Designing a nanobody against a Bet v I/major latex protein domain

The target, a Bet v I/Major latex protein domain-containing protein from Fabaceae: MAVLTFTDETTSTVAPAKLFKALVLDVDTIVPKVIPVFKSVEIVEGNGIAVGTVKKITINEGGEDKYVLHKIDAIDEANFGYNYSIIGGVGLPDSVEKILFETKLIAGPDGGSIAKLTVHFHLKGDAKPTEAELKEGKEKG

The starting binder, a nanobody of 115 residues: QLQLVESGGGLVQAGGSMRLSCAASRNIGYYAMGWHRQAPGKQRELVAKIGGTEIDYADSVKGRFTISRDNTKNTVYLQMNSLKVEDTAVYYCAAFRLPTLREYWGQGTQVTVSS

Co-folded model of the target and the binder:
């Protein structure tokens, strides 16, 4: 099965432990308040932040409610690692089976963090997603 | 990559007003947006931030500055009224993507308040 992989890295002035708490442990309450298009998060399978939990995230972009399904794949609290996948909804084109997001926070300069992101598009068969489909998938993560 | 371009800075007399704009290359609805500033010899500081329903200001600018966003134009604004000499700084637009953390910064625009 073909996999397209993209990597990216950014910095933050916020320390890794504080970022991890906000972005992983408290994400379902923080993100809908802070990010305009993300309206709500609903647990549809599993519980809390347990591995295997499936979340339905309601997105309102341009006045119409749509959803994306996220599944928690791995949580490494000691090393600030968090992996999750888009397994359904908007942002997952028919040509892609799932989109895996691997994230990790490490200590950065001046007490901040370096946030590492790797995105894997797991392709169906010989499919070739368009640049627009790849952009949409990354956007919905 | 998200690209941010500030405009609207310049020279203004104390007591005056100025409006900064930040044009974004992508849909800002996916970002928490903010303005920061850095005065000569000082650390960069938060001025204002705007999320979905949350707006917050530094104490030093409350009542004088107003942040707003227009998602249809992918633009964030900072309306600055009753300007003081101490507001002189380079003003930066910032965007923060969640839940996968990404920070993006503009090049900055100079605001100089003369007495």

The binder's CDR1 lies against the target's loop residues Val37, Phe38 and Glu61, and its CDR2 meets the end of a helix at target Lys33 and Val34. CDR3 reaches a hydrophobic surface formed by target Leu23, Val27, Val31, Tyr84 and Leu117, then runs beside the strand carrying target Asp8 and Thr10. Numbering is sequential along each chain and follows no antibody scheme.

All structures and binding effects described here are computed, not measured. Each candidate makes one or more swaps in the incumbent, the best design so far, and is compared with it.

1. Binder Tyr30 rests against target Val37, Phe38, Glu61, Glu139 and Lys140, and hydrogen-bonds to Glu61 and Lys140. Is binding enhanced by Y30L? No, it is predicted to be greatly diminished, and the starting design remains the incumbent. The candidate has no reliable modelled placement on the target. Leucine keeps some hydrophobic bulk but has neither a flat ring nor a hydroxyl, and this partly greasy, partly charged patch may need both.

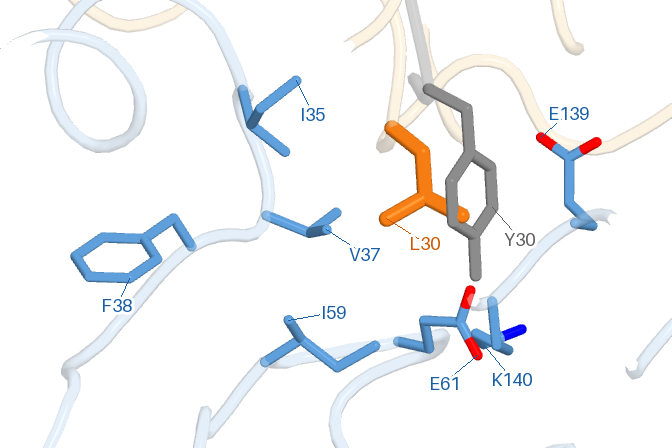
The Y30L swap, with the old side chain in gray, the new one in orange, and target residues including Val37, Phe38, Glu61 and Lys140 in blue. Only one of the repeated predictions is pictured each time, with dashes for its possible hydrogen bonds; the text goes by what most predictions agree on, which may be fewer bonds.

2. In CDR2, binder Gly52 forms backbone hydrogen bonds with target Lys33 and Val34. Is G52F a gain, a loss or a wash? A predicted loss, so the incumbent stays. Phe52 keeps the bond to Lys33 and leans on target Pro36, but the bond to Val34 goes, as does the contact between binder Tyr30 and target Phe38. A large side chain probably hinders the close approach of the two backbones.

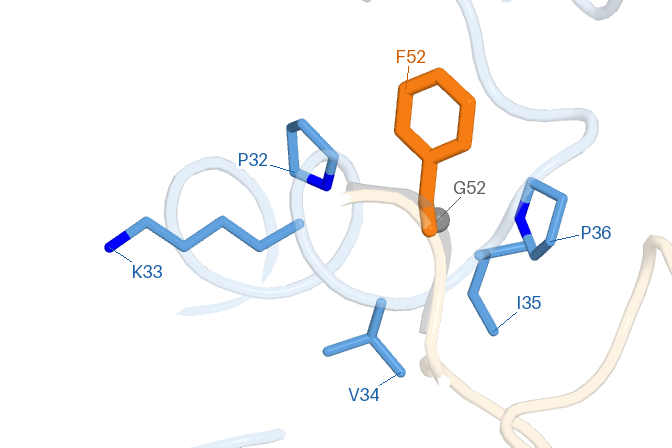
The G52F swap beside target Lys33, Val34 and Pro36.

3. Binder Ala32 in CDR1 only grazes target Val34 and Ile35, while the backbone of binder Glu103 in CDR3 hydrogen-bonds to target Thr10. Is A32M/E103Q likely to harm binding? No, it is predicted to be neutral, and neither swap is kept. Met32 settles against Val34, and Gln103 bonds to the backbone of target Thr11. Elsewhere, binder Leu101 picks up a backbone bond to Thr10, while binder Arg97 and Thr100 give up contacts. The gains and losses may simply cancel.

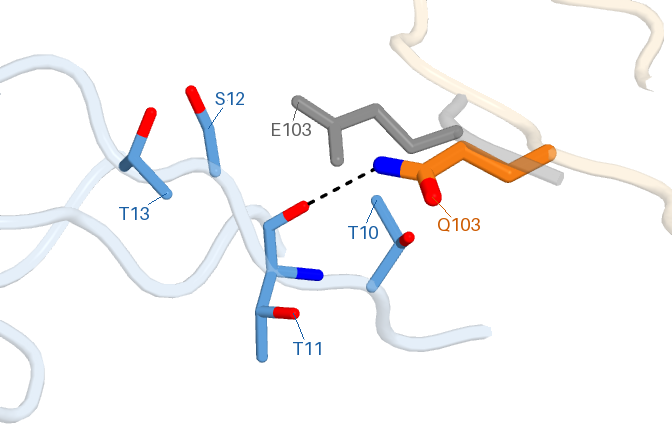
The E103Q swap beside target Thr10, Thr11, Ser12 and Thr13.

4. In CDR3, binder Arg97 hydrogen-bonds to the backbone of target Lys138 and Glu139, and binder Leu98 sits against target Leu23, Val34 and Ile35. Does R97N/L98V weaken binding? Yes, the predicted loss is large, and the pair is dropped. No dependable complex emerges to inspect. Shortening both neighbours may loosen a polar and a hydrophobic hold at once, but this candidate cannot separate their effects.

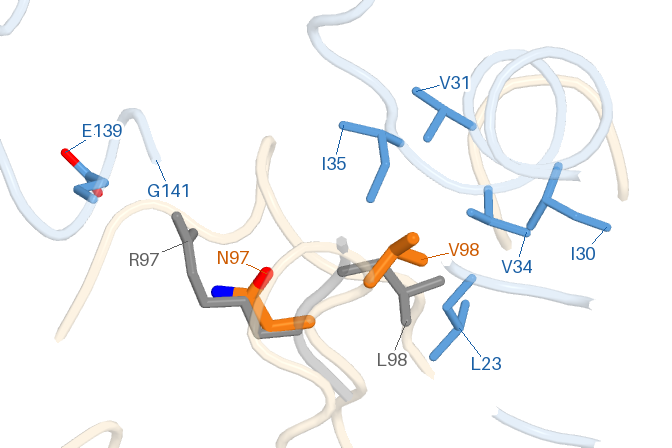
The R97N/L98V swaps with target Leu23, Val34, Ile35 and Glu139.

5. Binder Tyr30 touches the acidic target residues Glu61 and Glu139, along with Val37, Phe38 and Lys140. What does Y30K do to affinity for the target? It lowers predicted affinity sharply, and the incumbent stands. The binder can no longer be placed with confidence. Lysine could in principle pair with a glutamate, but a flexible charged chain is apparently no substitute for tyrosine's ring and hydroxyl.

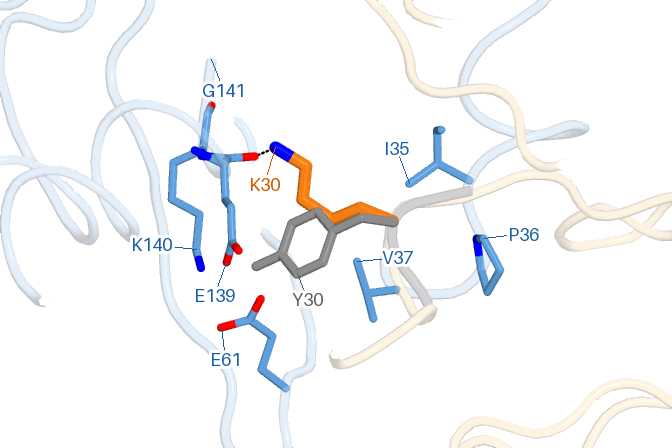
The Y30K swap among target Val37, Glu61, Glu139 and Lys140.

6. Binder Arg97 lies against target Glu139 and bonds to the backbone there and at Lys138. Is binding enhanced by R97T? No, predicted binding is essentially unaltered, so arginine stays. Thr97 makes no lasting contact with the target, and the rest of CDR3 trades partners. Binder Pro99 moves from target Val27 to Leu117, binder Thr100 gains a backbone bond to target Thr10, and binder Leu98 leaves target Val34 and Ile35. The arginine's bonds seem dispensable, perhaps because the loop can resettle.

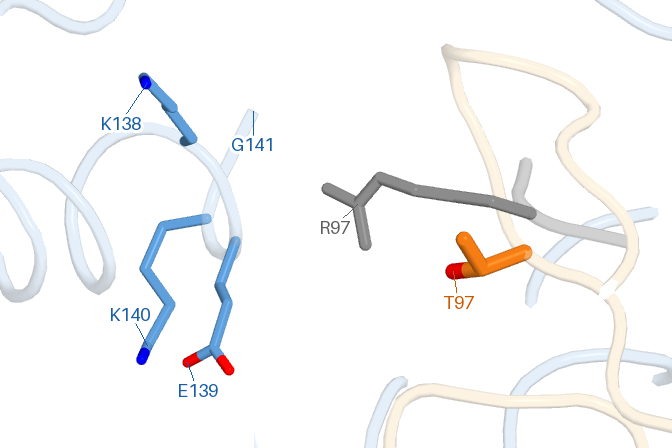
The R97T swap near target Lys138, Glu139, Lys140 and Gly141.

7. Binder Gly52 meets target Lys33 and Val34 backbone to backbone. Does G52M come out as a gain, a loss or a wash? A computed loss, and glycine is retained. Met52 touches target Lys33 and Pro36 but keeps only the backbone bond to Lys33, while binder Arg97 and Leu98 also shed contacts. A flexible side chain fares like the rigid phenylalanine, which suggests that glycine's small size or backbone freedom matters more than added packing.

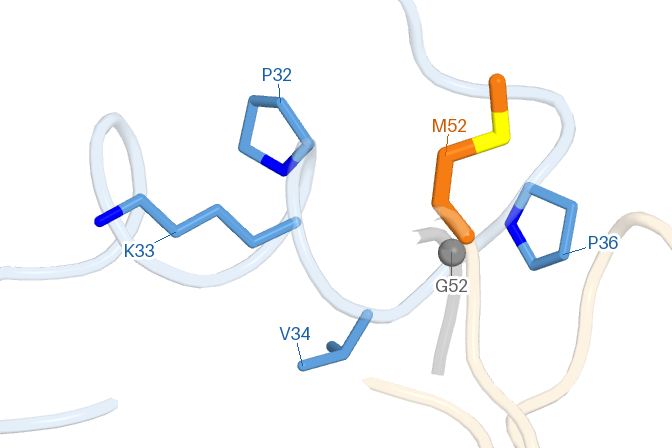
The G52M swap beside target Pro32, Lys33, Val34 and Pro36.

8. Binder Asn27 in CDR1 hydrogen-bonds to target Glu61, and binder Arg97 to the backbone of target Lys138 and Glu139. Is N27K/R97N likely to be harmful? No, it is expected to be neutral, and the incumbent is unchanged. Lys27 merely brushes Glu61, and Asn97 hardly reaches Glu139. CDR2 loses its bond to target Val34 but gains backbone bonds to target Pro32 and Lys33, which may compensate. Since R97N is tolerated here, it is unlikely to explain candidate 4 by itself.

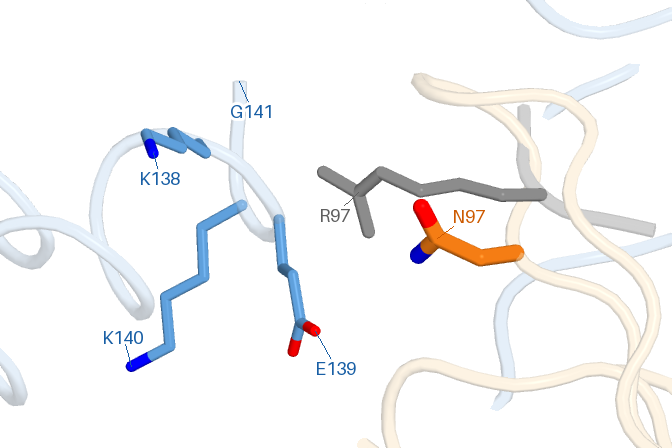
The R97N swap near target Lys138, Glu139, Lys140 and Gly141.

9. Binder Gly29 in CDR1 shares a backbone hydrogen bond with target Val37, and binder Pro99 in CDR3 nestles against target Val27, Val31 and Gly141. Does G29T/P99E weaken binding? Yes, severely in the prediction, and both swaps are discarded. There is no trustworthy bound structure. Glutamate would bring a charge onto a hydrophobic surface and remove proline's restraint on the loop, a plausible cause, although G29T may contribute.

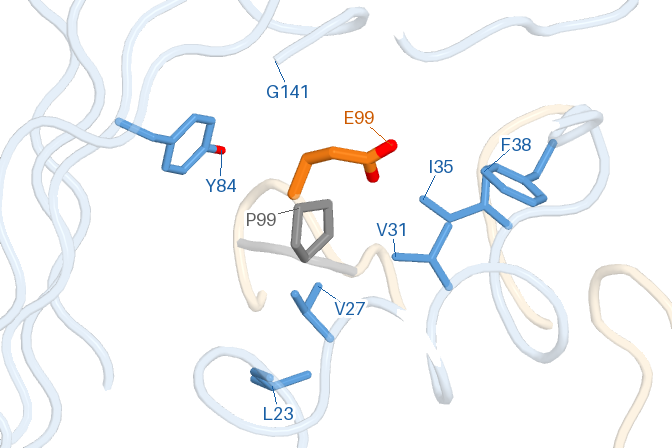
The P99E swap among target Leu23, Val27, Val31, Tyr84 and Gly141.

10. Binder Tyr30 combines hydrogen bonds to target Glu61 and Lys140 with packing against target Val37 and Phe38. What does Y30N do to affinity? It lowers the computed affinity greatly, so tyrosine stays. Again no convincing placement is found. Asparagine can form hydrogen bonds but is much shorter. With hydrophobic, charged and polar replacements all faring badly, the site appears to need tyrosine's combination of reach, ring and hydroxyl.

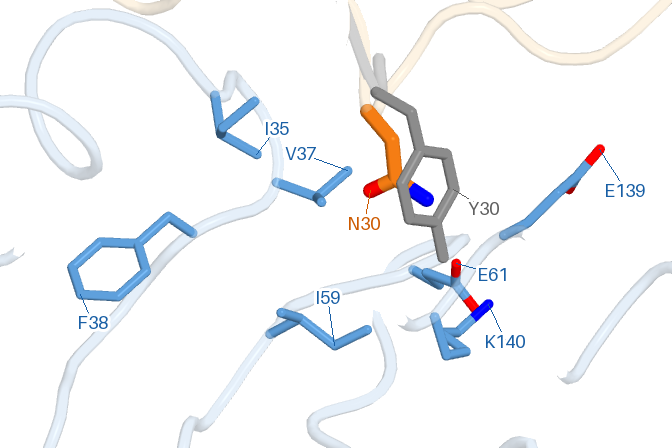
The Y30N swap among target Val37, Phe38, Glu61 and Lys140.

11. Binder Ala32 sits at the edge of target Val34 and Ile35, and binder Leu98 contacts both of them as well as target Leu23. Is binding enhanced by A32K/L98F? No, modelled binding is diminished, and the pair is set aside. Phe98 keeps leucine's partners and adds target Val27, Ile30 and Val31, while Lys32 scarcely meets Val34. Binder Tyr30, Gly52 and Arg97 all lose contacts. The larger ring may displace neighbouring loops, or the lysine may sit poorly by a hydrophobic patch. Wider contact at one position need not improve the whole.

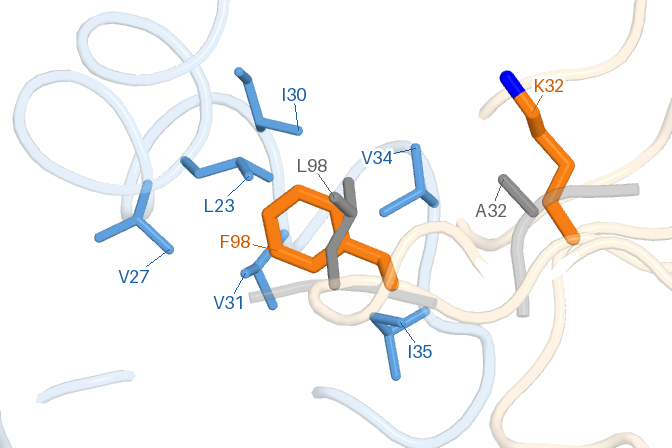
The A32K/L98F swaps with target Leu23, Val27, Ile30, Val31, Val34 and Ile35.

12. Binder Ala32 has only glancing contact with target Val34 and Ile35, and binder Glu103 holds target Thr10 through its own backbone. Is A32W/E103S a gain, a loss or a wash? A predicted loss, leaving the incumbent in place. Trp32 presses on Val34 and Ser103 hydrogen-bonds to Thr10, but binder Gly52 and Leu98 both lose hold of Val34. The bulky tryptophan may crowd them away, though neither swap is tested alone.

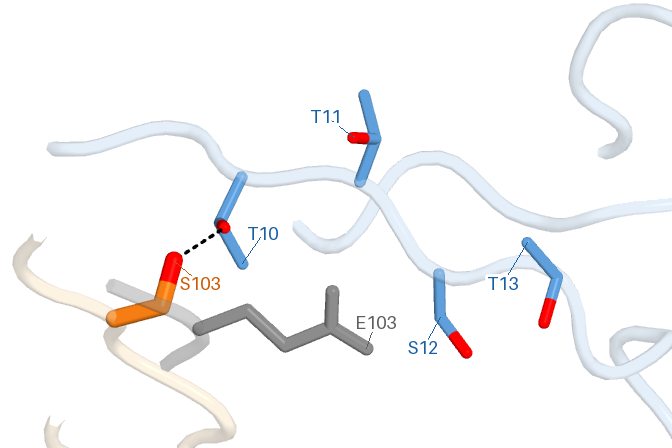
The E103S swap beside target Thr10, Thr11, Ser12 and Thr13.

13. Binder Gly29 engages target Val37 through a backbone hydrogen bond. Is G29V likely to harm binding? No, it is predicted to be beneficial, and this candidate becomes the incumbent. Val29 keeps the bond and adds packing against target Pro36 and Val37, although binder Tyr30 slips off target Phe38. The small hydrophobic side chain probably covers surface that glycine leaves bare. Valine resembles threonine in shape, which points suspicion toward P99E in candidate 9 without proving it.

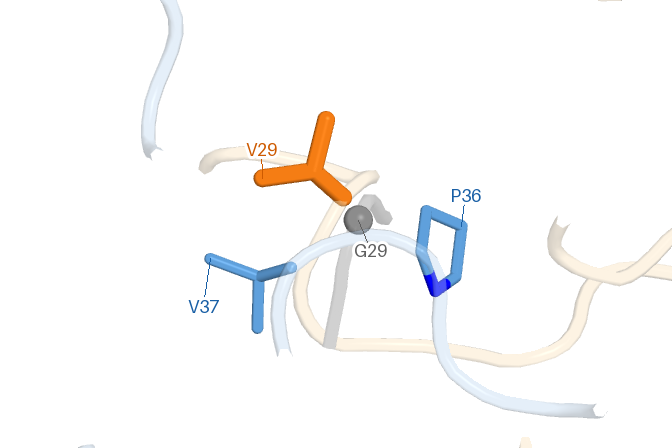
The G29V swap beside target Pro36 and Val37.

14. In the new incumbent's CDR3, Leu101 lies against target Thr10, and Glu103 only skims target Thr10, Thr11 and Ser12. Does L101A/E103S weaken binding? No, it strengthens predicted binding, and both swaps join G29V in the incumbent. Ala101 and Ser103 each bond to Thr10 through their backbones, with Ala101 also touching target Leu23 and Ser103 touching Ser12. Binder Phe96 reaches target Leu19 and binder Tyr30 regains target Phe38, while binder residues 97 to 99 lose some packing. Smaller side chains may let CDR3 lie closer along the strand, but the credit belongs to the pair.

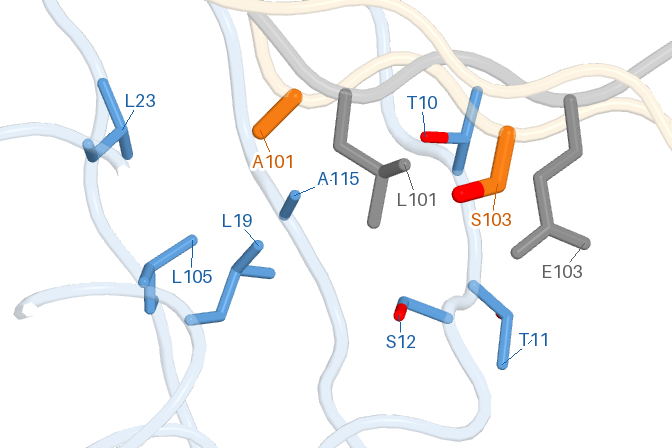
The L101A/E103S swaps with target Thr10, Ser12, Leu19 and Leu23.

15. Binder Leu98 now rests on target Leu23 and Val31. What does L98V do to affinity? It leaves predicted affinity about unchanged, and leucine is kept. Val98 holds the same partners and adds target Val34 and Ile35. However, binder Tyr30 and Arg97 leave target Phe38, and binder Phe96 trades target Leu19 for Leu23. Either aliphatic side chain seems to suit this surface. The large loss in candidate 4 may therefore reflect the combination of swaps or the earlier background, but the contacts do not settle it.

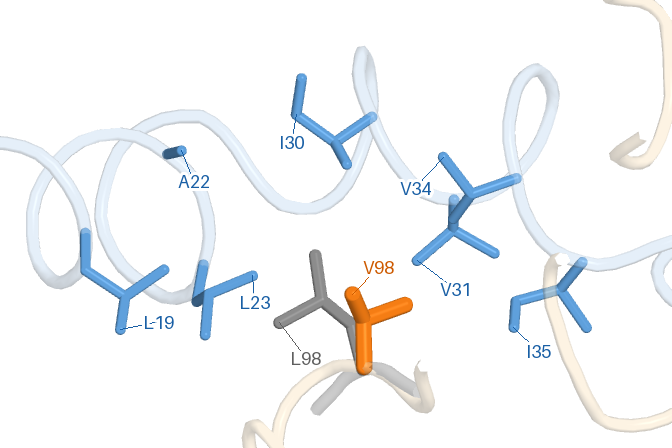
The L98V swap among target Leu23, Val31, Val34 and Ile35.

The best design overall is candidate 14, which carries G29V/L101A/E103S: QLQLVESGGGLVQAGGSMRLSCAASRNIVYYAMGWHRQAPGKQRELVAKIGGTEIDYADSVKGRFTISRDNTKNTVYLQMNSLKVEDTAVYYCAAFRLPTARSYWGQGTQVTVSS

It is predicted to bind far better than the starting design, and its modelled interface is moderately confident.

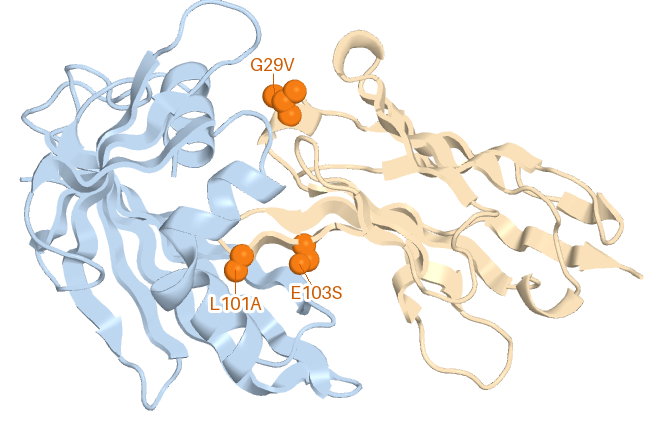
The whole final complex, with the target in pale blue, the binder in pale orange, and the side chains changed by G29V/L101A/E103S as orange spheres.

Against this target, the predictions favor a binder with tyrosine at position 30, spanning target Val37, Phe38, Glu61 and Lys140. Beside it they favor valine at 29 against target Val37, and in CDR2 glycine at 52, where the backbones meet. In CDR3 they favor leucine or valine at 98 and the retained proline at 99 on the hydrophobic surface, followed by the small pair Ala101 and Ser103 along target Thr10. Binder Arg102 has a salt bridge to target Asp8 in both the starting and final designs, though no swap tests it, while binder position 97 can accept a shorter polar residue.

The predictions argue against replacing binder Tyr30 or adding bulk at 52. Less certainly, because the evidence comes from paired swaps, they also discourage a charge at 99, lysine or tryptophan at 32, phenylalanine at 98, and shortening 97 and 98 together.